Researcher: A loop phenylalanine, flanked by acidic residues, marks this site on transcription elongation factor GreA from Bacillota.

The target sequence is: MEAKEILVTEAGYKELVDELEYRKTKLRKEISERIKGALQEGDLSENAEYHESKEEQNKNESRIIVLEHTLKYTKIVKHNEKKKDTVQIGSRVKIEDLEFDEILELSIVGATEADPVTGKISNVSPLGSALLGKKKGVTVSVDSPGGVVKYEILEVN

The starting 83-residue minibinder, our first template, is: MSEKEIMDAEYKAYAEAFYALSRKARALADDPEKAEIIEGFKPIKNIFFFFADPPEEEVREALKTLKELYARLQALYERLKAQ

This is the structural model for those sequences.
């Protein structure tokens, strides 16, 4: 019935819009010109380039459909400057893993922006959701197979 | 169960065992290998905390490392406990 909202930062939204615009205009035109060029060349060159260009066209059109669907259900969540000491989407946090005394620096982002390798964790991940709404000095708990793992919030920016 | 679900469950079982053993080993004498094992665990310990549903490749690599670390920790624990 009603699809779930896809939460993104303002920057994440802009990236999706920019990609869609690029694919619908510049990239679509470039691929069309490559197909046109392939049709004008001889058999040896034309066959390989034509098939590659057609596959690229199909991939581009499929991605456009996905982007349009994503943007239809996207909701921008803005960083609230009046609550910048509280963890929210867009916040950068420094935390300590109290089990192993490890310091981590993480950014809380929407699911479509998550990249844990670069420290961007989703607001719906177990740690991200536990951090949301918390302030410096608070200890949060995350359930694990080995019991509860505790993290202390050292900084919120 | 799918292969992914079985692998996720295996990772979680090994992680539970690793946490329990690491806590027991904490009471034993300091040993450079114990510190090395813990340092090796740090990069993989948060995979299910950082992801809502970790990619299969990430879990597979983490599980491989975790099995090796657990085996090392188990051997170390028995050596130190034996006095």
């Amino acid at each position: 019935m009603e699809a779930k909202e896809i939460l993104v930062t303002e920057a994440g939204y802009k990236e999706l819009v920019d990609e869609l615009e690029y694919r619908k205009t510049k990239l679509r035109k470039e691929i069309s010109e490559r197909i046109k060029g392939a049709l004008q060349e001889g058999d040896l060159s034309e066959n390989a380039e034509y098939h590659e260009s057609k596959e690229e066209q199909n991939k581009n059109e499929s991605r456009i459909i996905v982007l349009e669907h994503t943007l239809k259900y996207t909701k921008i969540v803005k960083h609230n400057e009046k609550k910048k000491d509280t963890v929210q989407i867009g916040s950068r946090v420094k935390i300590e893993d109290l089990e192993f005394d490890e310091i981590l620096e993480l950014s809380i982002v929407g699911a479509t922006e998550a990249d844990p390798v670069t420290g961007k964790i989703s607001n719906v991940s177990p740690l991200g959701s536990a951090l949301l709404g918390k302030k410096k000095g608070v200890t949060v708990s995350v359930d694990s197979p080995g019991g509860v793992v505790k993290y202390e919030i050292l900084e919120v920016n | 169960m799918s292969e992914k679900e079985i692998m996720d469950a295996e990772y979680k079982a090994y992680a539970e065992a690793f946490y329990a053993l690491s806590r027991k080993a904490r009471a034993l004498a300091d040993d450079p290998e114990k510190a090395e094992i813990i340092e090796g665990f740090k990069p993989i310990k948060n995979i299910f905390f950082f992801f809502a549903d970790p990619p299969e490749e990430e879990v597979r690599e983490a599980l491989k490392t975790l099995k090796e670390l657990y085996a090392r920790l188990q051997a170390l624990y028995e050596r130190l406990k034996a006095q």

How do they meet?

Modeller: Binder helices 1 and 2 surround that residue, target Phe100, and reach the target's Pro145 loop and a hydrophobic patch around Leu127. All structures and binding effects here are computed predictions, not laboratory measurements.

Researcher: What does p.Glu16Trp + p.Phe41Tyr do in the first round?

Modeller: It ranks far lower. In helix 1, Trp16 keeps glutamate's contacts with target Pro145 and Gly146 and adds a hydrogen bond to the Pro145 backbone. In helix 2, Tyr41 still meets target Phe100. Binder Arg23 loses its hydrogen bond to Gly146, but neither substitution can be blamed alone.

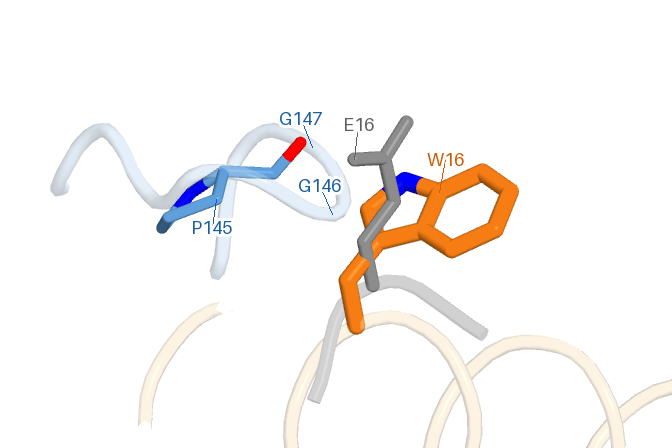
The p.Glu16Trp site, with the old side chain gray, the new one orange, and target Pro145, Gly146 and Gly147 blue. Throughout, dashed lines are the polar contacts of just the one model drawn; the text follows the consensus of the predictions, so the two can differ.

Researcher: And p.Lys12Met, in helix 1?

Modeller: The ranking hardly moves, so the template stays. Methionine rests on target Pro145 as lysine does, plausibly because both offer a long nonpolar stretch. Binder Tyr19 loses contact with target Glu99 and Val149.

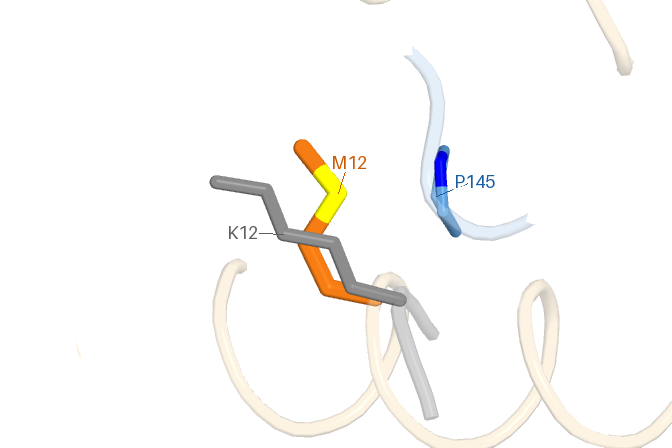
The p.Lys12Met substitution beside target Pro145.

Researcher: What about p.Arg26Glu + p.Phe41Ser?

Modeller: The modelled interaction gets much weaker, and no reliable pose emerges. In the template, binder Arg26 forms a salt bridge with target Glu99, and binder Phe41 lies against Phe100. Charge repulsion, lost packing or both could be responsible.

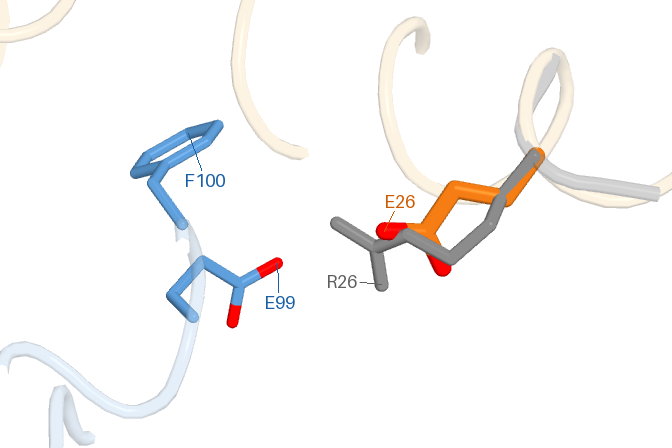
The p.Arg26Glu site laid onto the template's pose, near target Glu99 and Phe100.

Researcher: How does p.Arg23Tyr + p.Ile38Phe fare?

Modeller: It ranks far lower, with its placement uncertain. Tyrosine cannot reproduce the salt bridge from binder Arg23 to target Glu99, and a ring replacing Ile38 in helix 2 might crowd target Phe100. This round cannot separate those effects.

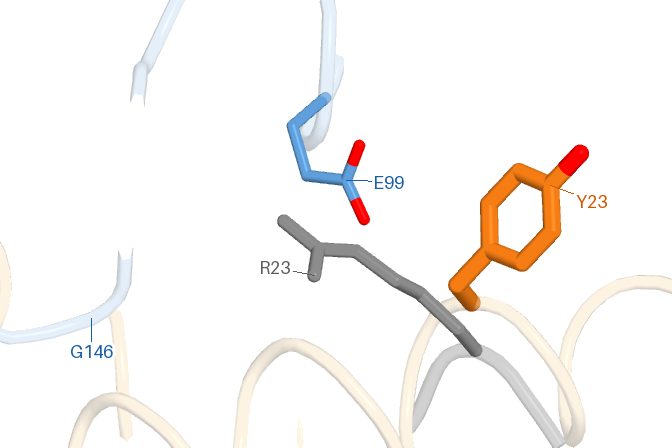
The p.Arg23Tyr substitution with target Glu99 and Gly146.

Researcher: And p.Phe50Val, in helix 2?

Modeller: Predicted binding is about the same, and Phe50 stays. Valine keeps contact with target Pro116 and Ile121 but no longer reaches Leu106 or Leu127, suggesting that the ring's full reach is dispensable.

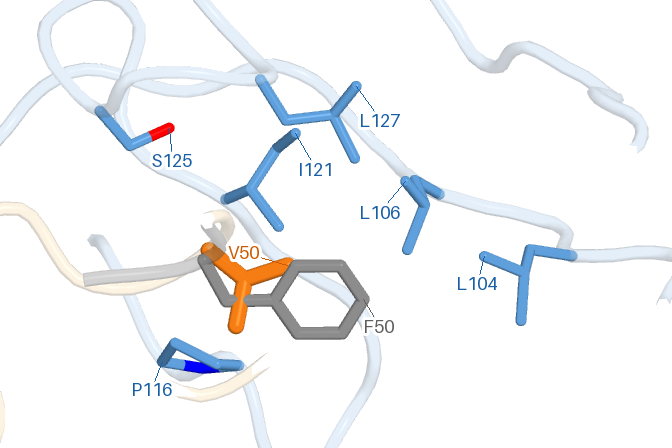
The p.Phe50Val site among target Leu106, Pro116, Ile121 and Leu127.

Researcher: What comes of p.Asp8Glu + p.Phe51His?

Modeller: It ranks higher and becomes the template. In helix 1, the longer Glu8 grazes target Pro145, whereas aspartate has no steady contact. In the loop after helix 2, His51 sits on target Pro116 as phenylalanine does. Binder Tyr11 and Phe48 gain contacts with target Gly146 and Pro145 respectively, and binder Tyr19 trades some packing for a hydrogen bond to the Gly146 backbone. A closer fit to that loop may help, though neither substitution earns separate credit.

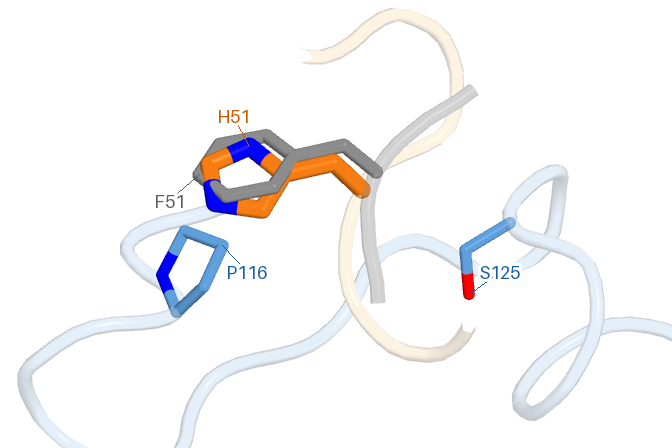
The p.Phe51His substitution beside target Pro116 and Ser125.

Researcher: What about p.Phe48Gly?

Modeller: It is predicted to bind far more weakly, with no dependable pose. Binder Phe48 covers target Pro145 and Gly146. Glycine removes that cover and may also destabilize helix 2.

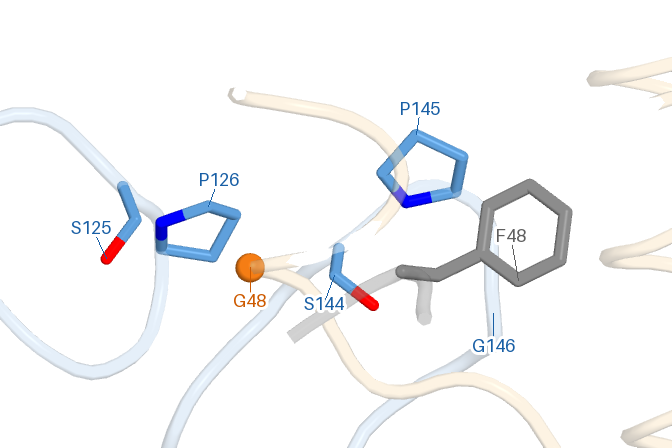
The p.Phe48Gly variant laid onto the template's pose, near target Pro126, Pro145 and Gly146.

Researcher: And p.Glu58Lys?

Modeller: It ranks level with the template and is not kept. Neither side chain at this helix 3 position steadily touches the target, which probably explains why charge reversal is tolerated.

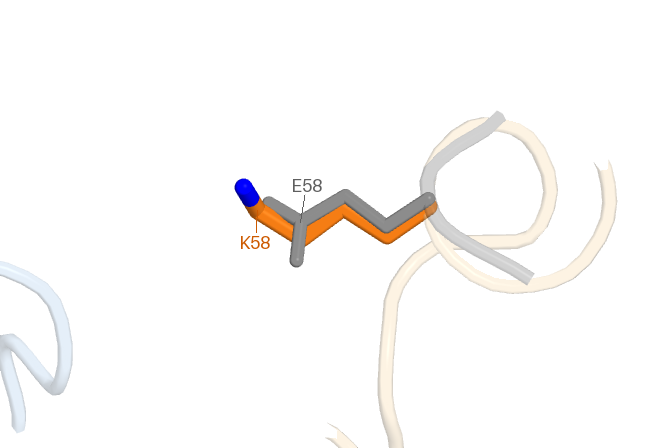
The p.Glu58Lys site, with no target residue close enough to draw.

Researcher: How does p.Ala15Gly compare?

Modeller: There is little change, so Ala15 remains. Glycine gives up a glancing contact from helix 1 to target Gly146, and binder Tyr19 loses its hydrogen bond there. Neither seems essential.

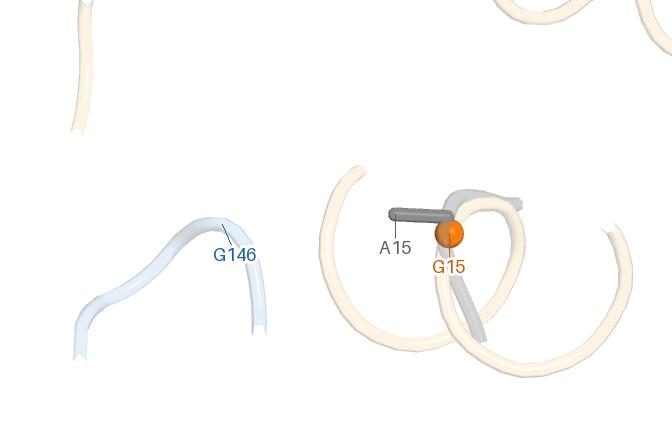
The p.Ala15Gly substitution beside target Gly146.

Researcher: What happens with p.Phe41Ala + p.Ala52Gln?

Modeller: The modelled interaction holds steady, and the template is unchanged. Binder position 41 still touches target Phe100, and loop position 52 still touches target Val124. Salt bridges from binder Arg26 to Glu99 and Lys45 to Glu102 disappear, while binder Tyr19 gains packing. In this pairing, at least, position 41 needs no ring.

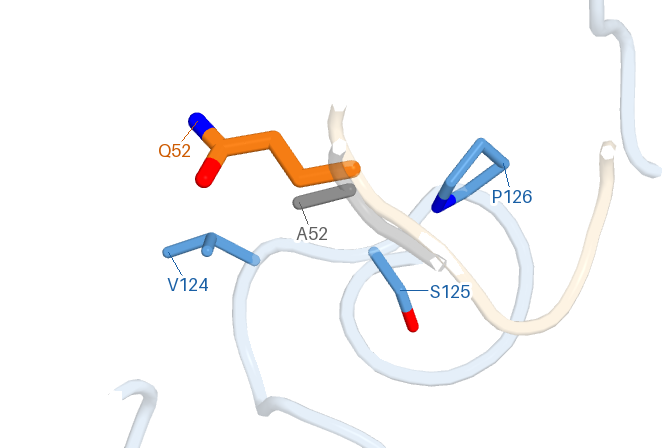
The p.Ala52Gln site with target Val124, Ser125 and Pro126.

Researcher: And p.Lys42Glu, in helix 2?

Modeller: It ranks far lower and cannot be placed confidently. Binder Lys42 lies against target Glu102, so glutamate would bring like charges together on an already acidic surface. Repulsion is the likely cause.

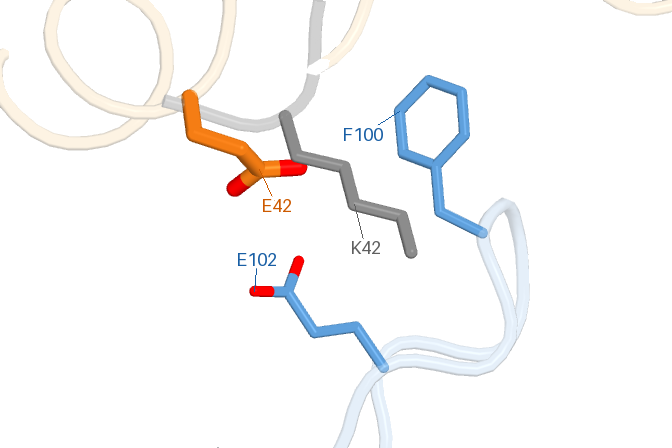
The p.Lys42Glu substitution near target Phe100 and Glu102.

Researcher: What does p.His51Ile do?

Modeller: The design is predicted to bind more tightly and becomes the template. Both residues contact target Pro116, but branched, nonpolar isoleucine may fit the proline ring better than polar histidine. Binder Tyr19 also picks up contacts with target Glu99 and Val149.

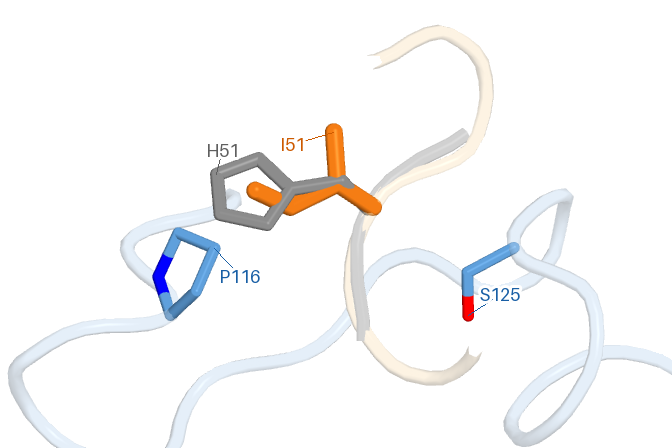
The p.His51Ile site beside target Pro116 and Ser125.

Researcher: And p.Tyr19Phe, in helix 1?

Modeller: It ranks about the same, so Tyr19 stays. The ring still meets target Phe100 and Val149, but loses the Glu99 contact and the hydrogen bond to Gly146. The hydroxyl apparently adds little.

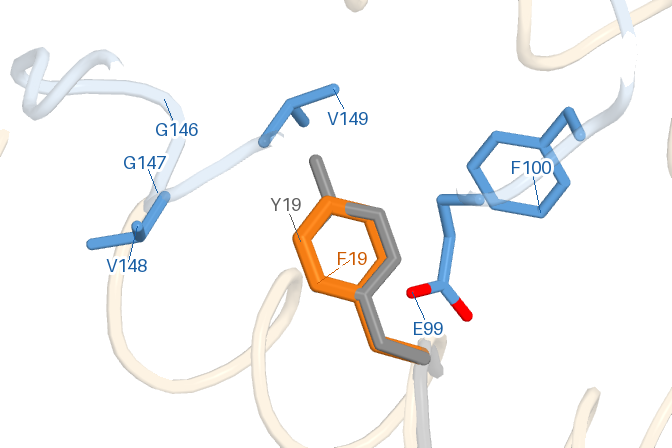
The p.Tyr19Phe substitution among target Glu99, Phe100, Gly146 and Val149.

Researcher: How about p.Tyr19Arg + p.Phe49Asn?

Modeller: The modelled interaction gets weaker. Binder Arg19 gains a salt bridge to target Glu99 but leaves Phe100 and Val149. In helix 2, Asn49 keeps the backbone hydrogen bond with target Leu127, but exchanges broad packing, including on Val142 and Val149, for hydrogen bonds to Ser144 and Tyr151. Taken together, the new polar contacts seem not to repay the lost aromatic packing.

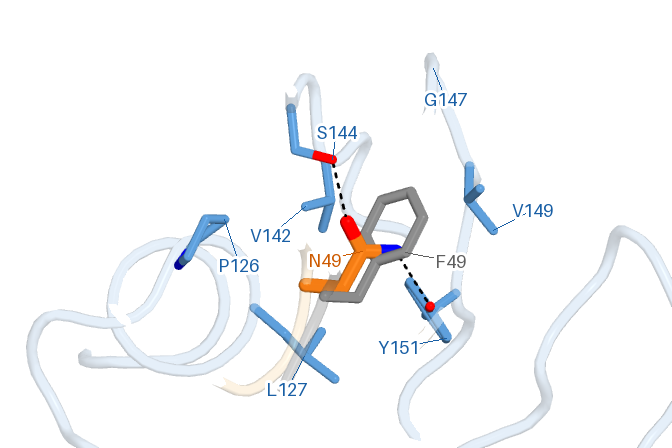
The p.Phe49Asn site among target Leu127, Val142, Ser144, Val149 and Tyr151.

Researcher: And p.Tyr11Phe, in helix 1?

Modeller: The modelled interaction gets stronger, and Phe11 joins the template. Either ring lies on target Gly146. Binder Lys12 gains a backbone hydrogen bond with target Pro145, and binder Lys42 reaches target Phe100 as binder Phe18 leaves it. Removing the hydroxyl may let the helix settle closer to the Pro145 loop.

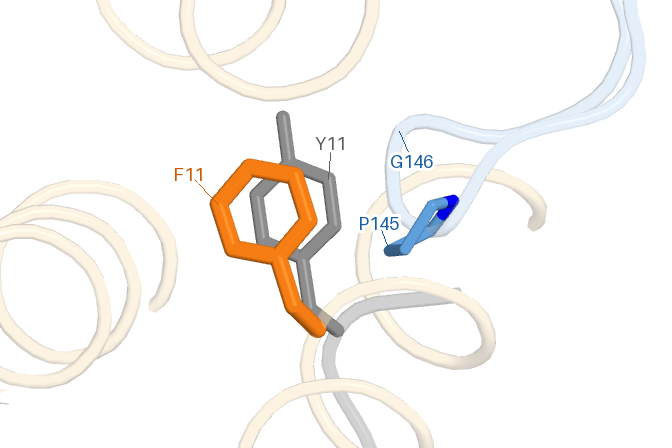
The p.Tyr11Phe substitution beside target Pro145 and Gly146.

Researcher: What comes of p.Lys45Tyr, in helix 2?

Modeller: It ranks far lower. Contact with target Phe100 survives, but the salt bridge to Asp97 becomes a hydrogen bond from an uncharged group. That suggests the positive charge matters, although tyrosine's bulk could contribute.

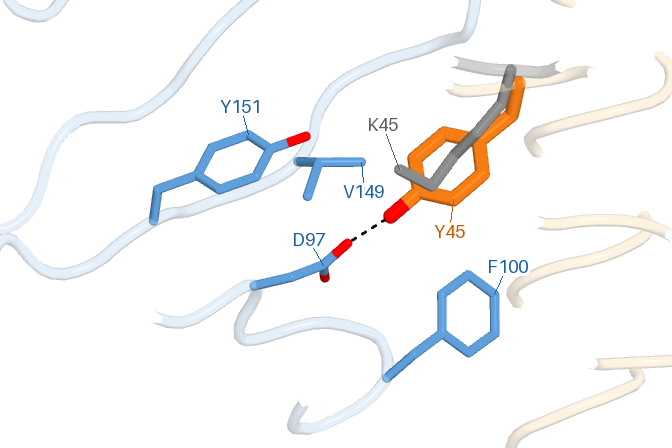
The p.Lys45Tyr site with target Asp97, Phe100, Val149 and Tyr151.

Researcher: And p.Lys12Arg?

Modeller: Predicted binding is essentially unchanged, and Lys12 stays. Arginine preserves what lysine does in this template, including a salt bridge to target Asp143 and contacts with Pro145 and Gly147. It adds a hydrogen bond to the Ser144 backbone, perhaps offset by binder Glu16 losing its own to target Val148.

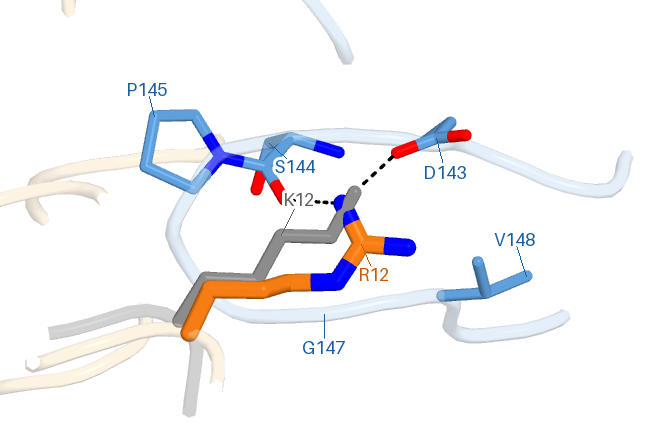
The p.Lys12Arg substitution near target Asp143, Ser144, Pro145 and Gly147.

Researcher: What about p.Lys42Ile + p.Lys45Ala?

Modeller: The pair is predicted to bind far more weakly, without a trustworthy pose. Both binder lysines lie against target Phe100, with Lys42 also touching Glu102 and Lys45 pairing with Asp97. Losing both charges probably suits this acidic patch poorly, though each one's share is unknown.

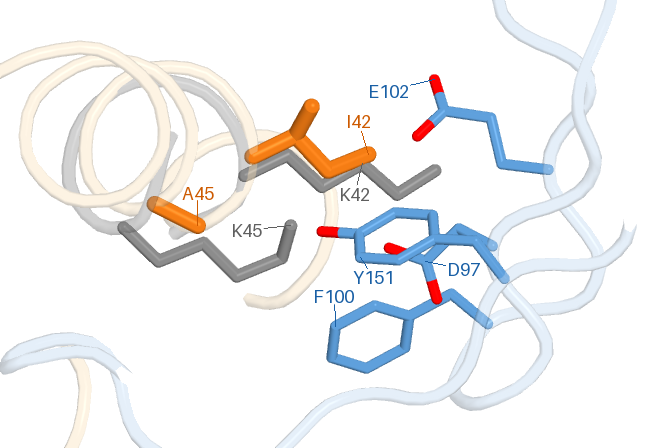
The p.Lys42Ile + p.Lys45Ala variant laid onto the template's pose, near target Asp97, Phe100 and Glu102.

Researcher: Which design ranks highest overall?

Modeller: The one carrying p.Asp8Glu + p.Tyr11Phe + p.Phe51Ile, which ranks far higher than the start and has a confidently predicted interface.

Its sequence is: MSEKEIMEAEFKAYAEAFYALSRKARALADDPEKAEIIEGFKPIKNIFFFIADPPEEEVREALKTLKELYARLQALYERLKAQ

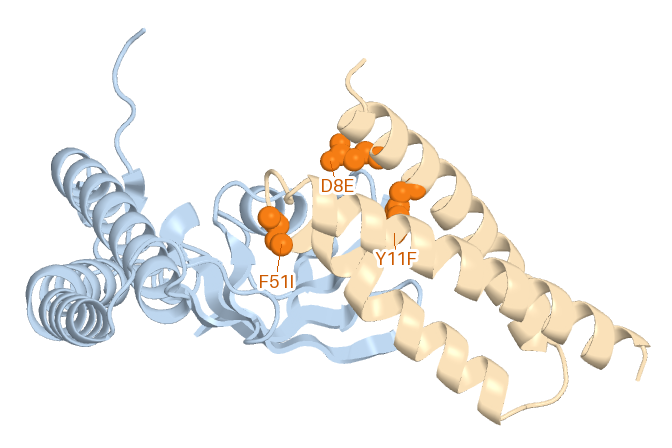
The whole final complex, with the target pale blue, the binder pale orange and side chains that differ from the start as orange spheres.

Researcher: So what does this target want from a binder?

Modeller: The predictions favor positive charge around target Phe100 and its acidic neighbors, most clearly lysines at binder positions 42 and 45. Binder Arg23 and Arg26 may help at target Glu99, but that evidence comes only from paired substitutions.

They also favor nonpolar cover: binder Phe11 and Phe48 on the target's Pro145 and Gly146 loop, Ile51 on target Pro116, and probably aromatic rings at binder positions 19 and 49 around target Val149. Glu8 accompanies a gain without being isolated, while positions 12, 15, 50 and 58 tolerate the substitutions tried.

The changes to avoid are an acid at binder position 42, loss of the charge at 45, glycine at 48, and trading the rings at both 19 and 49 for polar side chains, even when new hydrogen bonds appear.